Biochemist: What is the target, and where does the binder sit on it?

Structural biologist: It is a bacterial protein containing a cro/C1-type helix-turn-helix domain, and the site spans several helices and their adjoining loops. All structures and binding effects here are computer predictions, not bench measurements.

Biochemist: The target sequence is MNDEVLENTMKMNRARLRLTQEQLAQQVGVTRKTINTIENRRFIPSTILAIKLAKVFGITVEELFILRDD

The starting binder, a nanobody numbered sequentially along its chain, is QVQLQESGGGLVQPGGSLRLSCSASGSISSINVLGWYRQALGKQRELVANISYDGFTTYIDSVKGRFTISRDNAKNMVYLQMNSLKPEDTAVYFCNANKVRFRRGMSYDDYWGQGTQVTVSS

Each trial mutates the parent, the best design so far. What is the expected outcome of the first, D54F+M106N?

Structural biologist: Probably diminished binding. In CDR2, D54 trades its salt bridge to target K55 for nonpolar contact with K55 and G58. In CDR3, M106 lies across target T9, M12 and N13, whereas the shorter, polar asparagine reaches only M12. Either mutation could be responsible.

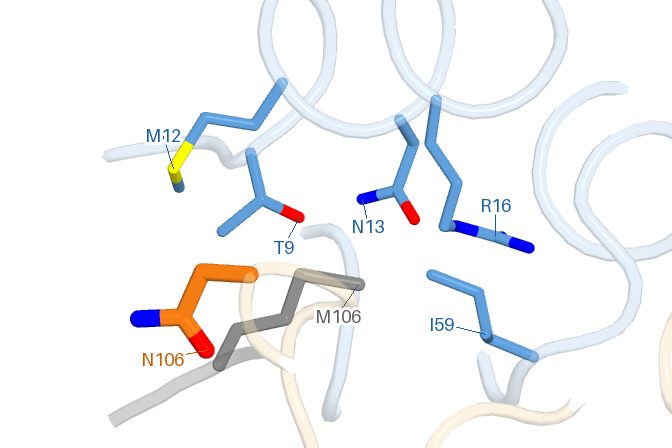
M106N beside target T9, M12, N13, R16 and I59, with the old side chain gray, the new one orange and the target's residues blue. In every panel, a dashed line is a polar contact in that particular model; the text goes by what most predictions agree on, which may be fewer bonds.

Biochemist: Is binding preserved with T58G+N98Y?

Structural biologist: No, it is predicted to fall sharply. Glycine at CDR2 position 58 gives up target V56 and only grazes Q27. In CDR3, tyrosine stays against target R16 and L17 but replaces N98's hydrogen bond to R16 with one to N13. The binder also loses Y59's backbone bond to Q27 and D110's salt bridge to R18, suggesting wider disruption.

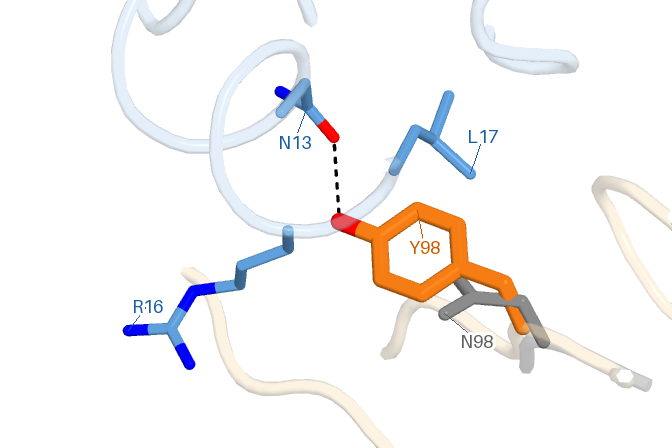
N98Y with target N13, R16 and L17.

Biochemist: Characterise the effect of N98W+Y108L.

Structural biologist: Strongly unfavourable in the prediction, with no reliable placement of the binder. Both CDR3 residues meet target R16 in the parent. Tryptophan may crowd that spot, and leucine removes a ring that can lie against arginine, but their effects are inseparable.

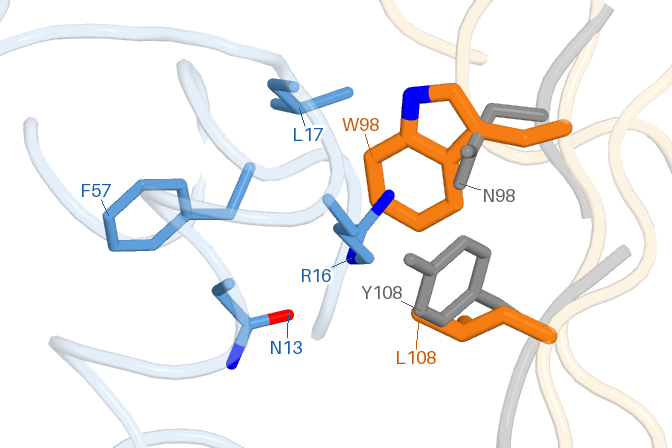
N98W+Y108L laid onto the parent's pose, with target N13, R16, L17 and F57.

Biochemist: Describe the predicted consequence of S52D+D110N.

Structural biologist: Collapse. Again no dependable complex emerges. S52 in CDR2 only brushes target K55 and G58, and aspartate might put a charge uncomfortably near their backbone. Meanwhile, neutralising D110 in CDR3 removes the charge that pairs with target R18.

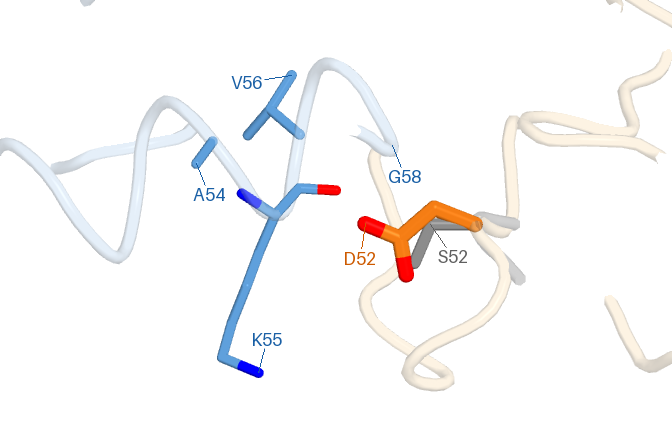
S52D laid onto the parent's pose, with target A54, K55, V56 and G58.

Biochemist: In which direction does N98D alone push binding?

Structural biologist: Steeply downward in the model, which cannot settle on a binding mode. N98 hydrogen-bonds to target R16 and touches L17. Aspartate looks a natural partner for arginine, but it cannot donate a hydrogen bond and is costly to bury. I infer that this spot needs a small, neutral, polar group.

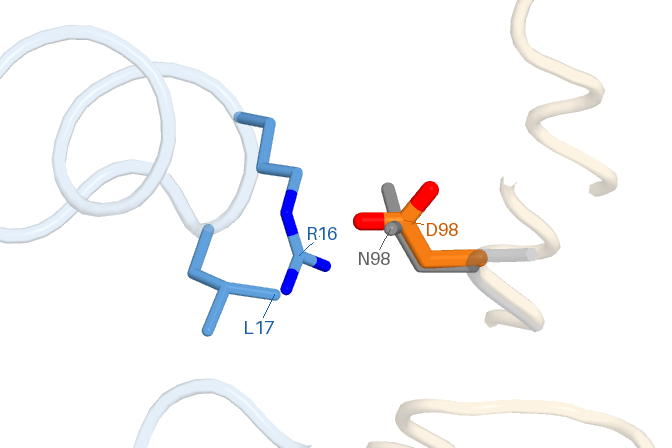
N98D laid onto the parent's pose, with target R16 and L17.

Biochemist: Does V33Q+M106V make the binder stickier?

Structural biologist: No, it is predicted to be far less sticky. V33 in CDR1 rests against target L17. Glutamine keeps that, reaches F57 and G58, and hydrogen-bonds to the V56 and F57 backbone. However, V106 loses target N13, T58 loses V56, and both D110 and framework W112 let go of R18. Local gains seem to come at the expense of the overall fit.

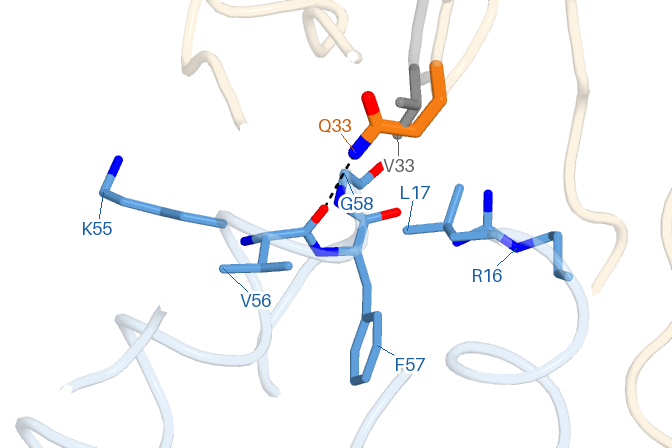
V33Q with target R16, L17, K55, V56, F57 and G58.

Biochemist: What is the expected outcome of F56Y?

Structural biologist: Probably unchanged binding. Either ring at this CDR2 position lies against target K55 and V56, and the added hydroxyl finds no partner. The starting design remains the parent.

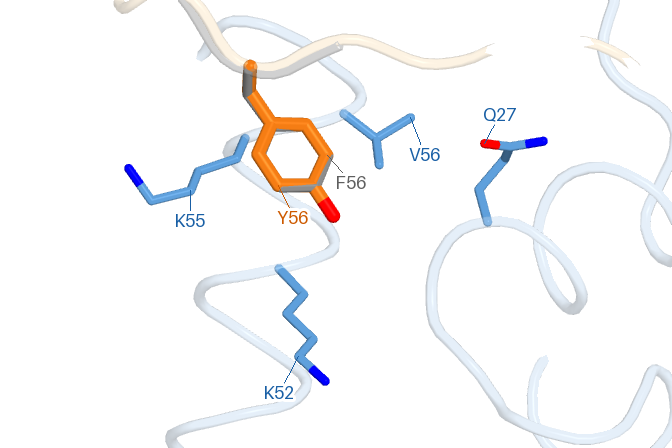
F56Y with target Q27, K52, K55 and V56.

Biochemist: Is binding preserved with T58I+Y59F?

Structural biologist: Preserved and improved, according to the prediction, so this becomes the parent. Isoleucine keeps threonine's contacts with target Q27 and V56 and adds L19, plausibly suiting that leucine and valine patch. Its CDR2 neighbour, position 59, bonds to Q27 through the backbone, which phenylalanine does too. This trial alone cannot divide the credit.

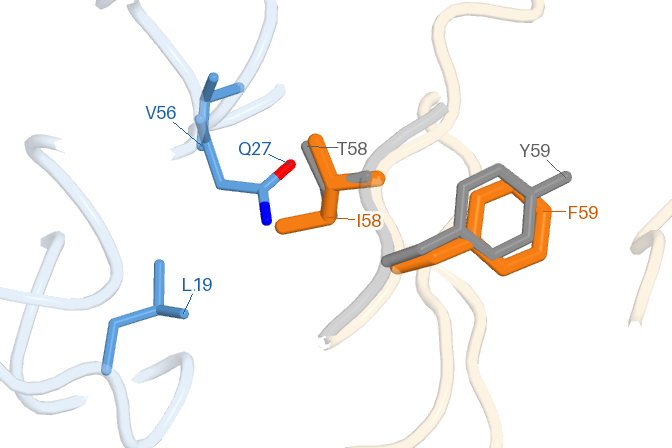
T58I+Y59F with target L19, Q27 and V56.

Biochemist: Characterise the effect of D54E.

Structural biologist: Unfavourable: computed binding suffers. The salt bridge to target K55 survives, but F59 loses its bond to Q27, framework Y37 its bond to the L17 backbone, and N98 its contact with L17. The longer acid may hold the bridge while nudging the binder out of position.

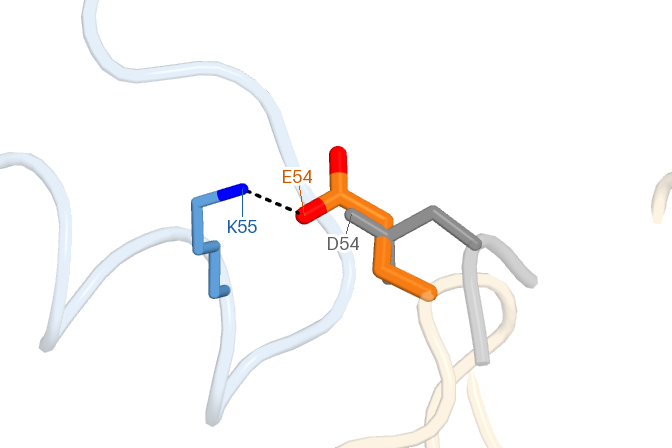
D54E with target K55.

Biochemist: What is predicted for I58T+M106P?

Structural biologist: Decline. Restoring threonine gives up target L19, while proline retains only M12, losing T9 and N13, and may constrain CDR3. Both mutations shrink the contact surface, so either could contribute.

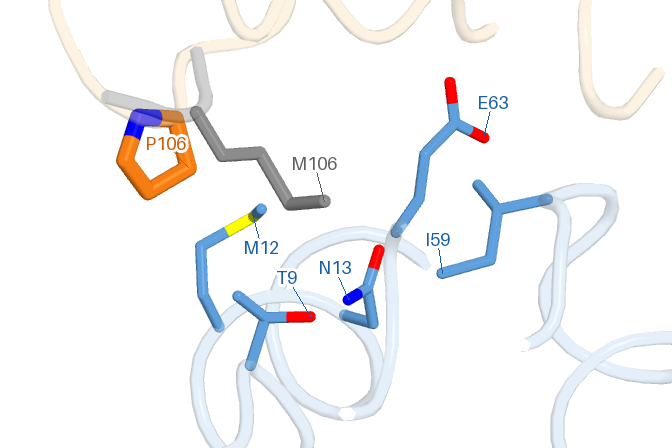
M106P with target T9, M12, N13, I59 and E63.

Biochemist: Which way does S52W push binding?

Structural biologist: Far downward in the prediction, leaving no trustworthy docked arrangement. Serine only skims target K55 and G58, but that need not mean there is spare room. The gap is probably too narrow for an indole.

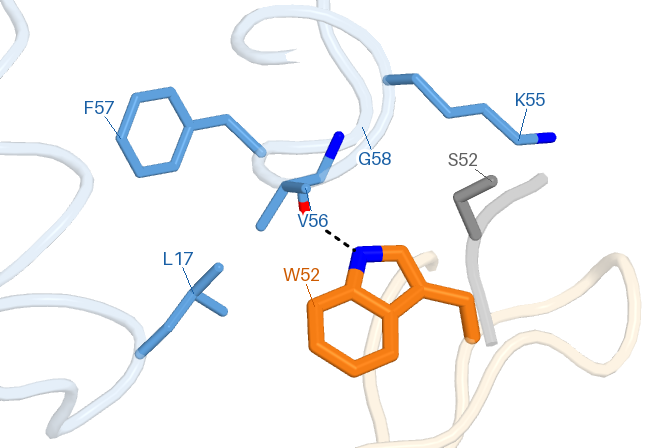
S52W with target L17, K55, V56, F57 and G58.

Biochemist: Does F56W+V100M make it stickier?

Structural biologist: No, about equally sticky in the model, so the parent stays. Tryptophan keeps target K55 and V56 and adds target K52. In CDR3, methionine meets target R16 and I59 just as valine does, while M106 slips off N13. Both positions appear to tolerate larger hydrophobic groups.

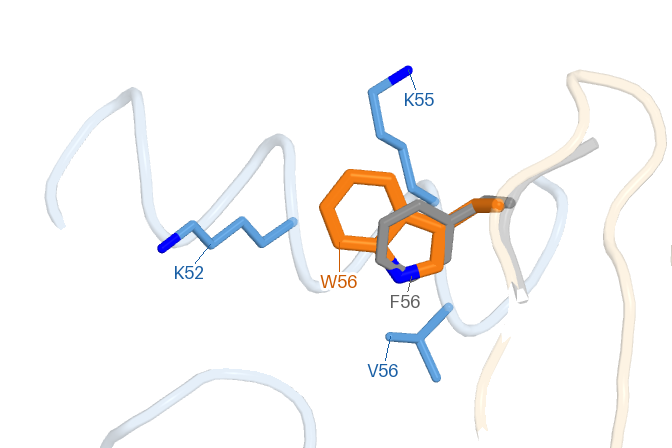
F56W with target K52, K55 and V56.

Biochemist: What is the expected outcome of F102L?

Structural biologist: Probably unchanged binding, and the parent stands. Leucine at this CDR3 position touches target E63 as phenylalanine does, so the ring seems dispensable. M106 again loses target N13 without evident cost.

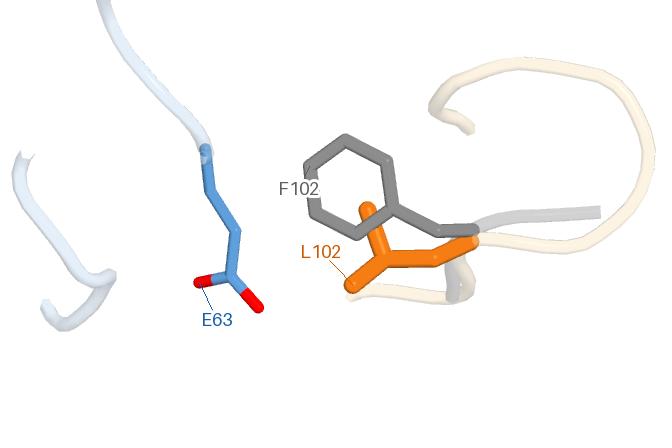
F102L with target E63.

Biochemist: Is binding preserved with D54E+F59H?

Structural biologist: No, the model has it reduced. Glutamate still pairs with target K55, but H59 has no lasting target contact, and binder T57 takes over the backbone bond to Q27. N98 also loses L17. D54E alone is already unfavourable, so histidine need not be at fault.

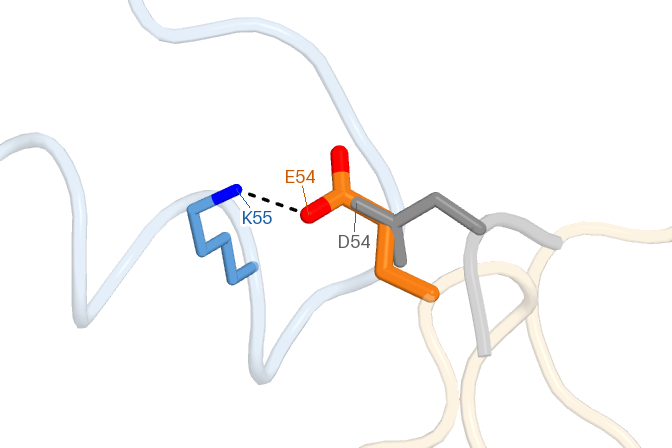
D54E with target K55.

Biochemist: Characterise the effect of S52N.

Structural biologist: Favourable: predicted binding improves, giving a new parent. Where serine makes only glancing contact, asparagine hydrogen-bonds to the backbone of target K55. Its amide probably offers the donor that aspartate lacks, without tryptophan's bulk. D54's salt bridge to K55 disappears, so that pairing looks nonessential.

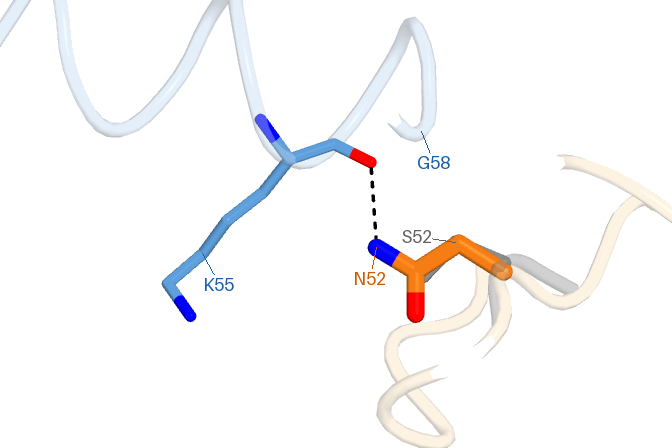
S52N with target K55 and G58.

Biochemist: A verdict on the predicted consequence of F59Y?

Structural biologist: None. The backbone bond to target Q27 persists with either ring, and the parent keeps F59. This suggests that isoleucine supplies the earlier gain from T58I+Y59F.

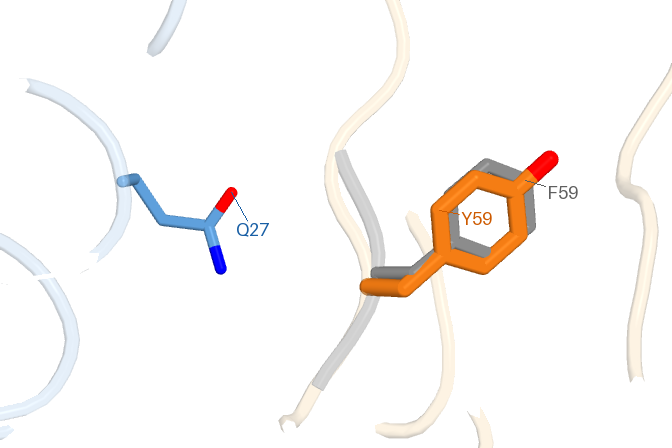
F59Y with target Q27.

Biochemist: In which direction does I31F+R101H push binding?

Structural biologist: Upward in the prediction, and both mutations are carried forward. Neither position 31 in CDR1 nor 101 in CDR3 touches the target consistently, before or after. N52 gains contact with target G58 while N98 loses L17. An effect on loop shape is possible, but the contacts don't explain the gain.

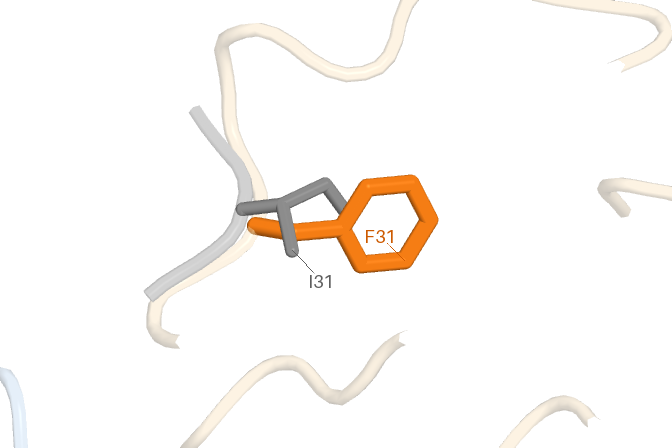
I31F, with no target residue close enough to be drawn.

Biochemist: Does Y53H+I58V make it stickier?

Structural biologist: No, predicted stickiness is about the same, so the parent stays. In CDR2, histidine settles against target G58, which Y53 only brushes. Valine keeps Q27 and V56 but misses L19, while N52 loses G58 and W112 loses R18. Either histidine compensates, or being nonpolar matters more at position 58 than reaching L19.

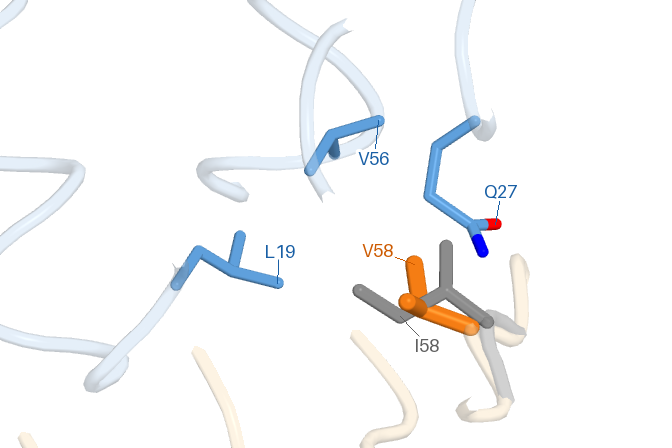
I58V with target L19, Q27 and V56.

Biochemist: What is the expected outcome of N32V?

Structural biologist: Probably greatly diminished binding. N32 in CDR1 hydrogen-bonds to the backbone of target G58, whereas valine can only lean against it. V100 loses target I59, M106 shifts from N13 toward E63, and the return of D54's salt bridge does not rescue the design. That hydrogen bond likely helps position the binder.

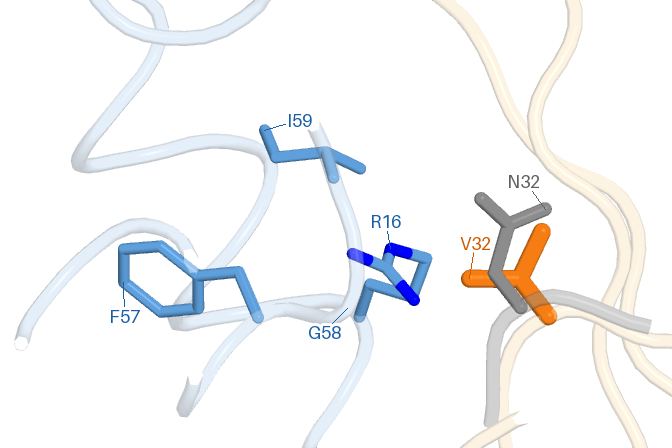
N32V with target R16, F57, G58 and I59.

Biochemist: Which design is best overall?

Structural biologist: The one carrying I31F+S52N+T58I+Y59F+R101H. It is predicted to bind far better than the start, with a confidently modelled interface. Its sequence is QVQLQESGGGLVQPGGSLRLSCSASGSISSFNVLGWYRQALGKQRELVANINYDGFTIFIDSVKGRFTISRDNAKNMVYLQMNSLKPEDTAVYFCNANKVHFRRGMSYDDYWGQGTQVTVSS

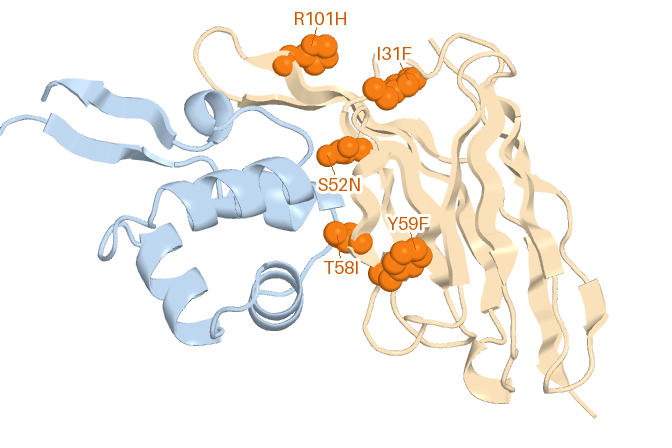
The whole final complex, with the target pale blue, the binder pale orange and the side chains that differ from the start as orange spheres.

Biochemist: So what does this target want from a binder?

Structural biologist: The predictions favour small, neutral amides at three binder positions: N32 bonding to the target's G58 backbone, N52 to its K55 backbone, and N98 to R16. Around them, they favour a branched hydrophobic residue at 58 over target V56 and Q27, an aromatic at 56 against K55 and V56, and nonpolar side chains at 100 and 102 facing R16, I59 and E63.

The final design also keeps V33 against target L17, Y108 against R16, and M106 across T9, M12 and N13. Replacing these fares poorly in the models, though always alongside another mutation. The backbone at 59 holds target Q27, and framework Y37, L47, D61 and W112, never varied, cover L17 through L19 and Q26.

The predictions argue against valine at 32, bulk or negative charge at 52 and 98, and glutamate at 54, though some of that evidence comes from paired mutations. Salt bridges seem secondary, since the final design retains neither of the starting ones. The models favour polar groups that fit the target closely without displacing the rest of the interface.